The target was a fimbrial subunit from Enterobacterales, possibly a single domain of it.

Target sequence: MKKSLLAMFIASSSIFVVNNALAADGTIDFTGEIIDNACELAAGSDALKVNLGKVSKTALPSTGSTAAATKFTIKLINCPATVSSAAVKFDAESYSGDDSVIALKKETGVASGVGIQITDDTNTVVPLFTASKVYPLKTGAGVVNNLDFRARYIAKSDTVTAGPANGNATFTINYN

Starting nanobody, numbered sequentially rather than by an antibody scheme: EVQLVESGGGLVQAGGSLRLSCVASGIDISDDVMAWYRQPPGNERDWVATIEGDEAYYADSVKGRFTVSRDNAKNTLYLQMNSLEPEDTATYYCWDMEEDIWGQGTLVTVSS

In silico complex, binder last:
Amino acid sequence: MKKSLLAMFIASSSIFVVNNALAADGTIDFTGEIIDNACELAAGSDALKVNLGKVSKTALPSTGSTAAATKFTIKLINCPATVSSAAVKFDAESYSGDDSVIALKKETGVASGVGIQITDDTNTVVPLFTASKVYPLKTGAGVVNNLDFRARYIAKSDTVTAGPANGNATFTINYN
Amino acid sequence: EVQLVESGGGLVQAGGSLRLSCVASGIDISDDVMAWYRQPPGNERDWVATIEGDEAYYADSVKGRFTVSRDNAKNTLYLQMNSLEPEDTATYYCWDMEEDIWGQGTLVTVSS
């Protein structure tokens, strides 16, 4: 007959309760999904070049003025049947903490008081680090989808100075 | 009234070449995304090539051997097929993506 050794082990279970709540102001839950089957970038869309051209500073006379709106397209092909739409996130250096404006590349003599802004095909500003509107996708091998955007210069000062006005961004496609 | 008509199919020995044509009537294909698909005997339709403006895209199985092009003055899409293999045997179809219309197809047979 095995005698009552169980009673001593029940008392040790309560020792493992770590109930000292950590002092904190709040929590952040990060959510997402990594998928292995997505569309392919097409027509050099992995390395886009957008020529904004030579633009007179008189086209940018005051803060909020815009000039040289130029269409560019992110092209997708071979979208699998498992996706139905896409949005685009653009990552770049913000102009002085304004996530709606890309800072110009630092280089000798760079223009001042101006940045680069992206809009979607409805002319709505697409802030950096934020998904664009959703674009519907046609699926199937050989099927092309065009995600249209515009880039433009935007004045961040009432006094824009002349000089090189180049920028760069990276982008990520978020599928649904 | 609107149609795509393929031609240029036939019997060819392995290693040979063919040029397929797709003539459009009742529509202007100059600004359309156009494509070639093929259906091997007893199999599903497979993508071959797509052309958009000056850009061409190819399935891996044909890349380097096939060339898609068009002549806007003739309202015609082409597929140049080189170094043909028996696995290229299929009925070839052209497709206009914007209008969602297909040709009737042209048979290509590649003998070993």
């Amino acid at each position: 007959m095995k005698k009552s050794l169980l009673a001593m082990f029940i008392a040790s279970s309560s020792i493992f309760v770590v109930n000292n709540a950590l002092a904190a102001d709040g929590t952040i839950d990060f959510t997402g999904e990594i998928i292995d089957n997505a569309c392919e970038l097409a027509a050099g869309s992995d390395a886009l070049k957008v020529n904004l051209g030579k633009v007179s500073k008189t086209a940018l006379p005051s803060t909020g003025s815009t000039a040289a709106a130029t269409k560019f397209t992110i092209k997708l092909i071979n979208c699998p049947a498992t996706v139905s739409s896409a949005a685009v996130k653009f990552d770049a250096e913000s102009y002085s903490g304004d996530d709606s404006v890309i800072a110009l590349k630092k280089e000798t003599g760079v223009a001042s008081g101006v940045g680069i802004q992206i809009t979607d095909d409805t002319n709505t500003v697409v802030p950096l680090f934020t998904a664009s509107k959703v674009y519907p996708l046609k699926t199937g091998a050989g099927v092309v989808n065009n995600l249209d955007f515009r880039a433009r210069y935007i004045a961040k000062s009432d006094t824009v100075t002349a000089g090189p006005a180049n920028g760069n961004a990276t982008f990520t496609i978020n599928y649904n | 009234e609107v149609q795509l008509v393929e031609s240029g199919g036939g019997l060819v020995q392995a290693g040979g070449s063919l040029r397929l044509s797709c003539v459009a009537s009742g529509i202007d294909i100059s600004d359309d995304v156009m494509a070639w698909y093929r259906q091997p005997p007893g199999n599903e339709r497979d993508w071959v090539a797509t052309i958009e403006g000056d850009e061409a895209y190819y399935a891996d199985s044909v890349k380097g051997r096939f060339t898609v092009s068009r002549d806007n003055a003739k309202n015609t899409l082409y597929l140049q097929m080189n170094s043909l293999e028996p696995e290229d045997t299929a009925t070839y179809y052209c497709w206009d993506m914007e209008e969602d219309i297909w040709g009737q197809g042209t048979l290509v047979t590649v003998s070993s």

All structures were computed, and the effect of each change was inferred from the score of a predicted interface rather than measured.

The first mutant combined p.Glu52Gln and p.Tyr57Asn in CDR2 of the binder. Glu52 had formed a salt bridge with target Lys75 and a hydrogen bond with target Asn146, while Tyr57 had lain against target Ala42, Ala43, Ile77 and Val144. The pair was expected to enhance affinity, and it became the running best. Gln52 kept the bond to Asn146 and rested against Lys75 without the charge pairing. Asn57 gave up Val144 but bonded to the backbone of Ala43, and binder Thr50 now reached target Ile77. A small amide may have suited the exposed loop backbone better than a ring, although the two changes could not be separated here.

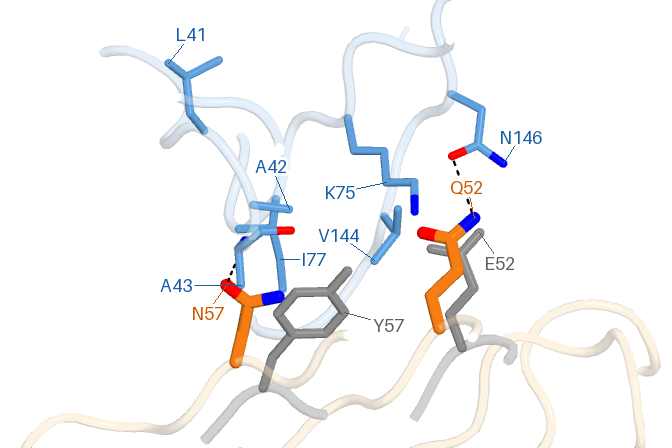
Binder changes p.Glu52Gln and p.Tyr57Asn near target Ala42, Ala43, Lys75, Ile77 and Asn146, with old side chains in gray, new ones in orange and target residues in blue. In every panel, a dashed line is a polar contact in that particular model; the text goes by what most predictions agree on, which may be fewer bonds.

On this background, p.Val33Asn replaced a CDR1 residue whose only partner had been target Val144. The predicted effect was positive, and the mutant became the running best, now with three changes. Asn33 stayed against Val144 and added hydrogen bonds to target Lys75 and Asn146, probably because its amide could both donate and accept where valine could do neither. CDR2 adjusted around it: Gln52 traded Asn146 for target Ala42 and the Ala43 backbone, Glu55 gained target Gly44, and Asn57 lost its packing against the two alanines.

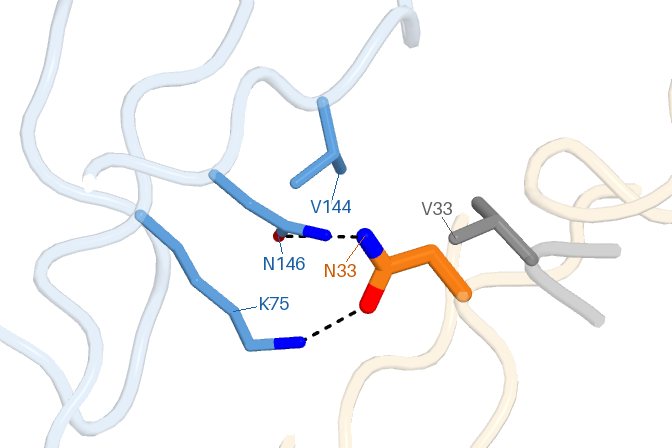
Binder change p.Val33Asn with target Lys75, Val144 and Asn146.

The next mutant paired p.Thr50Ile with p.Glu55Asp in CDR2. Thr50 had touched target Ile77 and hydrogen bonded to the backbone of target Gly142, and Glu55 had rested on target Ala43 and Gly44. This mutant was far inferior to the running best by the score. No reliable binding arrangement emerged. Isoleucine lacks the threonine hydroxyl and aspartate has less reach than glutamate, so either might have contributed.

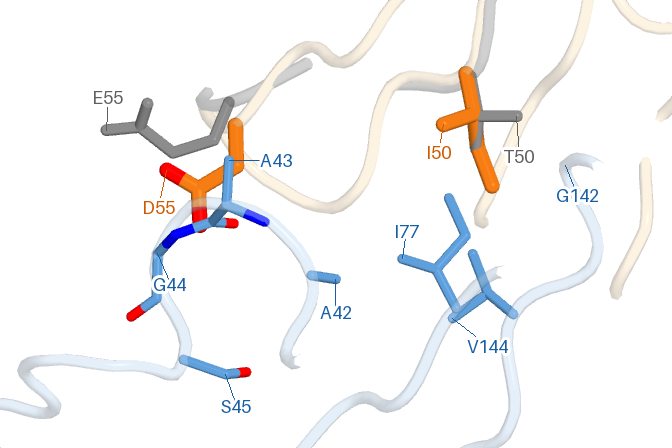
Changes p.Thr50Ile and p.Glu55Asp, laid onto the earlier design's pose, near target Ala43, Gly44, Ile77 and Gly142.

Another combined p.Asn57Val with the CDR3 change p.Met97Arg. In the running best, Asn57 bonded to the backbone of target Ala43 and touched target Ile77, while Met97 covered target Val143 and Val144. Together the changes were predicted to diminish binding greatly. The binder again could not be placed with confidence. Removing a hydrogen-bonding amide and setting a charge against two valines were both plausible costs.

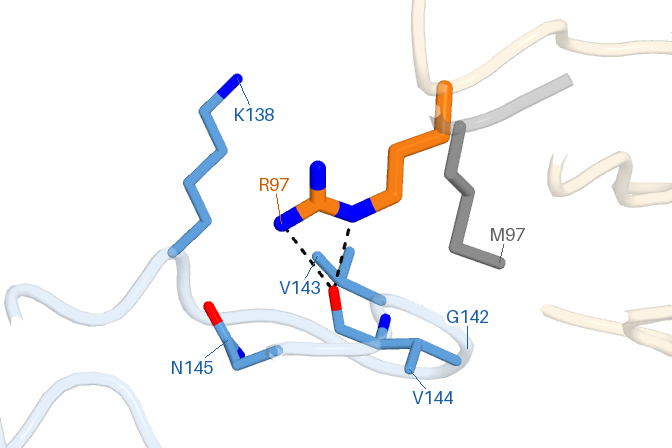
Binder change p.Met97Arg near target Lys138, Val143 and Val144.

The single change p.Asn57Tyr restored the starting residue where asparagine had met target Ile77 and the Ala43 backbone. It was expected to hurt considerably. Tyr57 kept both contacts, but three neighbors in the binder lost theirs: Trp47 with target Asn78, Thr50 with Ile77, and Gln52 with target Ala42. The ring probably kept the surrounding surface from settling closely, which supported a role for Asn57 in the earlier gain.

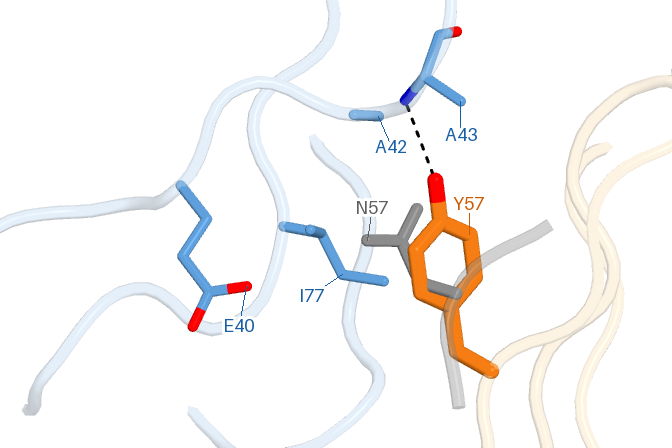
Binder change p.Asn57Tyr with target Glu40, Ala42, Ala43 and Ile77.

With p.Thr50Asn, another polar residue replaced the threonine that spanned target Ile77 and the Gly142 backbone. The predicted effect was strongly negative. No dependable model of the complex was obtained. Hydrogen-bonding ability alone seemed insufficient here, and the site may have needed threonine's compact pairing of a hydroxyl and a methyl group.

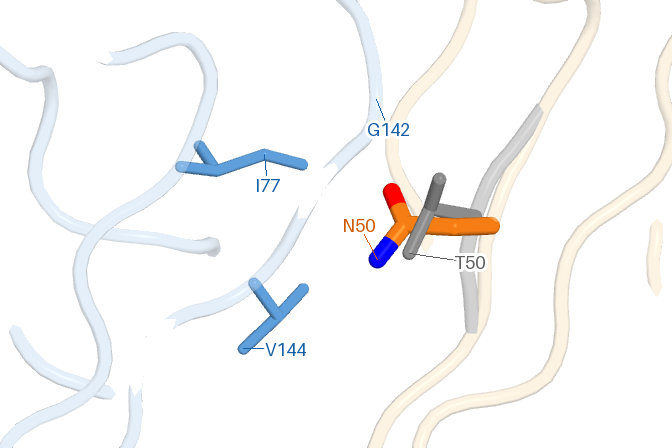
Change p.Thr50Asn, laid onto the earlier design's pose, with target Ile77, Gly142 and Val144.

The changes p.Gln52Ser and p.Glu98Tyr came together. Gln52 had contacted target Ala42, Lys75 and the Ala43 backbone, and Glu98 in CDR3 had hydrogen bonded to target Asn146. The mutant was inferior by the score. Ser52 bonded to Lys75 but no longer reached the alanines, binder Asn33 lost its own bond to Lys75, and Tyr98 found no stable partner. Both substitutions may have thinned the polar network.

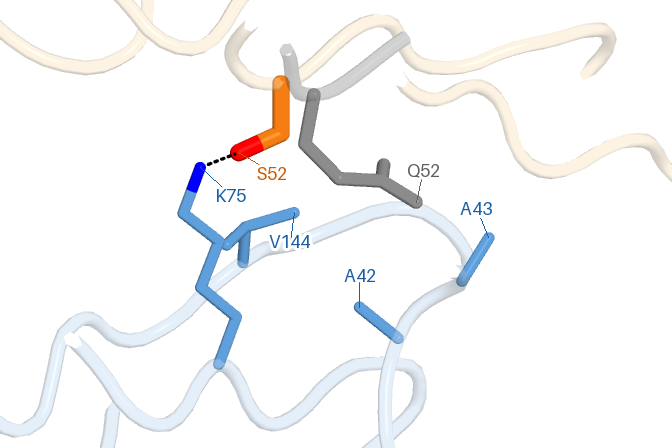
Binder change p.Gln52Ser with target Ala42, Ala43, Lys75 and Val144.

In p.Thr50Tyr, an aromatic ring took the place of the small residue touching target Ile77 and Gly142. This was expected to reduce affinity sharply. The binder adopted a different pose, with Tyr50 against target Ala43 and Gly44. The original site probably had no room for the ring.

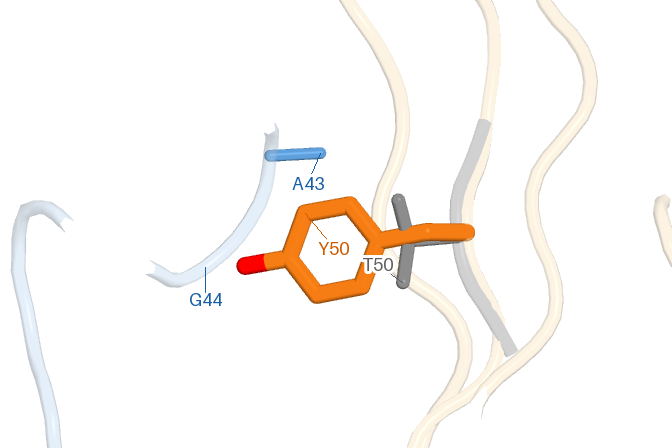
Change p.Thr50Tyr near target Ala43 and Gly44, with the old binder laid onto the new pose.

A further mutant carried p.Thr50Leu and p.Glu98Asn, replacing one residue that contacted target Ile77 and Gly142 and another that bonded to target Asn146. It was predicted to diminish binding severely. The pose shifted here too, leaving Leu50 on target Ala43 and Asn98 without a lasting contact. The result agreed with a tight preference for threonine at position 50, though the loss of Glu98 could have added to it.

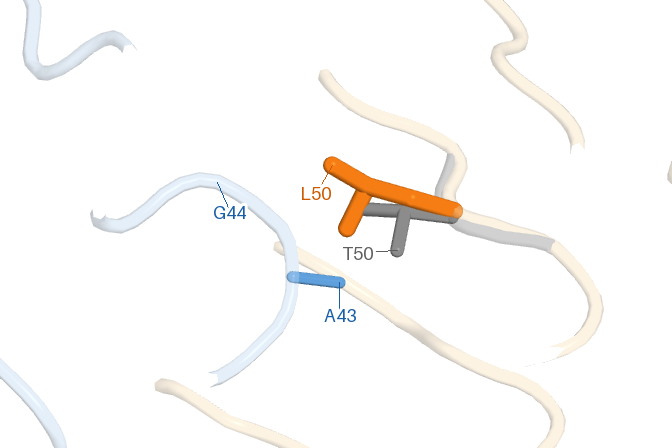
Change p.Thr50Leu near target Ala43 and Gly44, with the old binder laid onto the new pose.

In CDR3, p.Met97Phe exchanged the flexible side chain covering target Val143 and Val144 for a rigid one. By the score, it fell far below the running best. Phe97 touched Val143 and target Lys138 but left Val144. Binder Asn33 lost its bonds to target Lys75 and Asn146, which passed to Gln52, and Thr50 left target Ile77. Methionine may have molded to the two valines in a way that neither a ring nor a charged chain could.

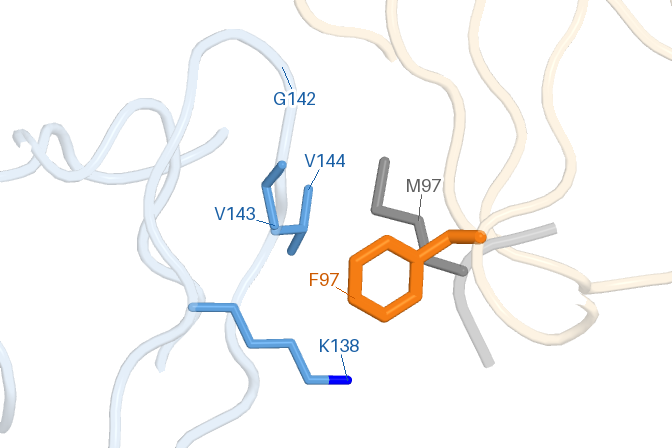
Binder change p.Met97Phe with target Lys138, Gly142, Val143 and Val144.

Nearby, p.Trp95Val shortened the other CDR3 residue resting on target Val143. A large reduction in affinity was expected. Val95 made no steady contact, and binder Asn33 came away from target Lys75, Val144 and Asn146. Gln52 gained bonds to Lys75 and Asn146, and Glu55 formed a salt bridge with Lys75, but these did not compensate. The bulk of tryptophan probably both covered Val143 and supported the neighboring contacts.

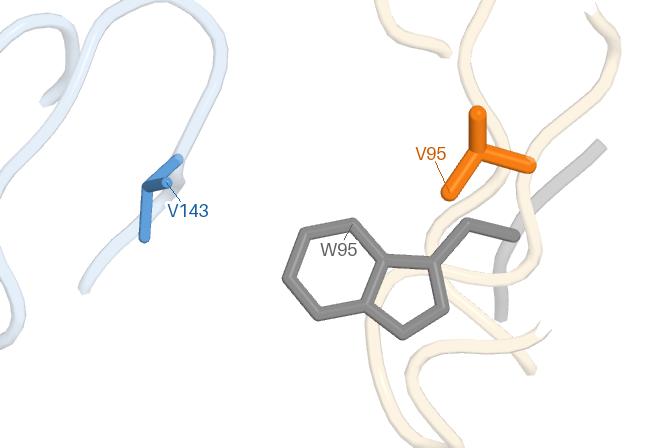
Binder change p.Trp95Val with target Val143.

The change p.Asn33Leu removed the CDR1 amide that bonded to target Lys75 and Asn146 and touched target Val144. It was expected to hurt a great deal. The prediction settled on no convincing pose. Leucine resembles asparagine in shape but cannot make side-chain hydrogen bonds, which suggested that polarity mattered here.

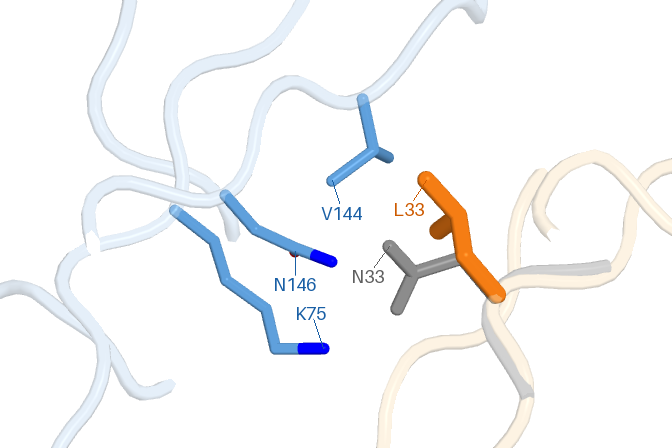
Change p.Asn33Leu, laid onto the earlier design's pose, with target Lys75, Val144 and Asn146.

Next, p.Asn33Thr was combined with p.Gln52Leu. Both old residues had contacted target Lys75, with Asn33 also meeting target Val144 and Asn146, and Gln52 target Ala42 and Ala43. The predicted effect was markedly negative. Thr33 retained only Val144, Leu52 only leaned on Lys75, and binder Glu98 lost its bond to Asn146. The loss of hydrogen bonds across this patch was the likely cause, but it could not be assigned to one change.

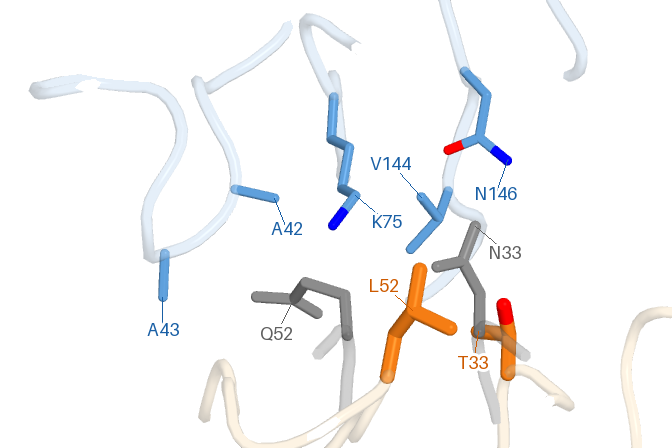
Binder changes p.Asn33Thr and p.Gln52Leu with target Ala42, Ala43, Lys75, Val144 and Asn146.

With p.Asn33Arg, a long, positive side chain replaced the link to target Lys75, Val144 and Asn146. This mutant was predicted to bind much more weakly. Arg33 lay on Val144 and bonded to its backbone, but engaged neither polar partner. Binder Gln52 left target Ala42 and Ala43 for Asn146, Thr50 lost target Ile77, and Glu55 paired with Lys75. Arginine was probably too long for the site and poorly matched to the nearby lysine.

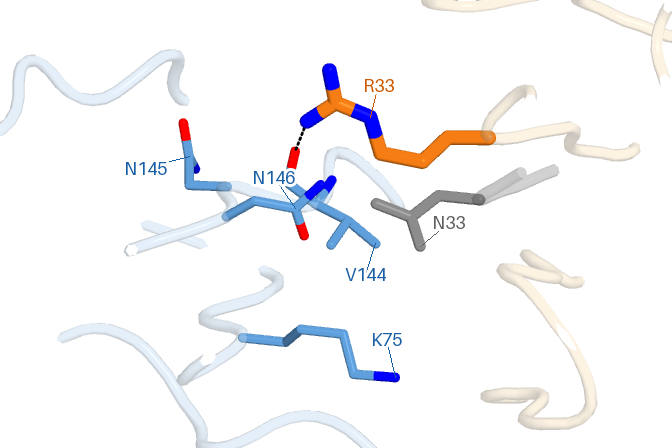
Binder change p.Asn33Arg with target Lys75, Val144, Asn145 and Asn146.

The change p.Glu55Gln neutralized the CDR2 residue lying on target Ala43 and Gly44. It was expected to reduce affinity. Gln55 touched the same two residues, so the contacts did not explain the result, although a longer-range attraction to target Lys75 may have been lost.

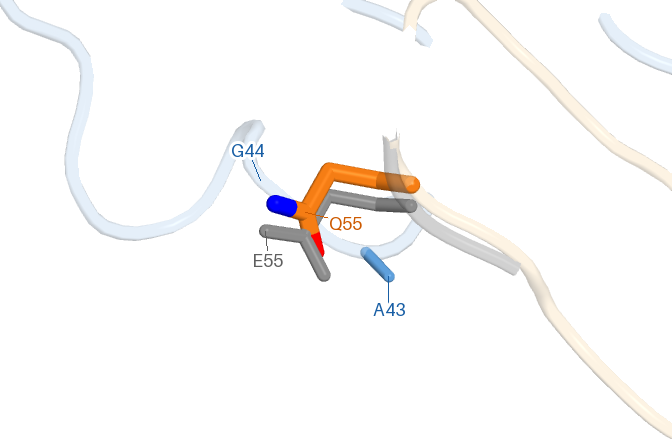
Binder change p.Glu55Gln with target Ala43 and Gly44.

The best design overall was therefore the second mutant, carrying p.Val33Asn, p.Glu52Gln and p.Tyr57Asn. It was far superior to the starting nanobody by the score, and its interface was predicted with confidence.

Final sequence: EVQLVESGGGLVQAGGSLRLSCVASGIDISDDNMAWYRQPPGNERDWVATIQGDEANYADSVKGRFTVSRDNAKNTLYLQMNSLEPEDTATYYCWDMEEDIWGQGTLVTVSS

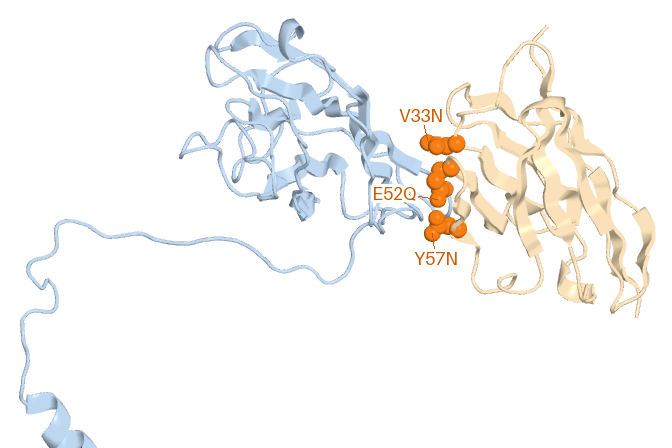
The whole final complex, with the target in pale blue, the binder in pale orange and side chains that differ from the start as orange spheres.

Taken together, the predictions favored compact polar side chains facing the target's Lys75 and Asn146 and its Ala42 to Gly44 loop. Binder Asn33 bridged the two strand residues, Gln52 and Asn57 bonded to the loop backbone, and glutamate was preferred to glutamine at position 55. Binder Glu98 also bonded to Asn146, though it was never changed alone. Position 50 favored threonine, between target Ile77 and the Gly142 backbone. Target Val143 and Val144 called for hydrophobic cover, with bulky Trp95 on the first and flexible Met97 across both. The binder's framework residues Tyr37 and Trp47 held target Ala141 and its surroundings but were not varied. The predictions argued against larger residues at position 50, rings at 57 or 97, a small residue at 95, and hydrophobic or long, positive side chains at 33.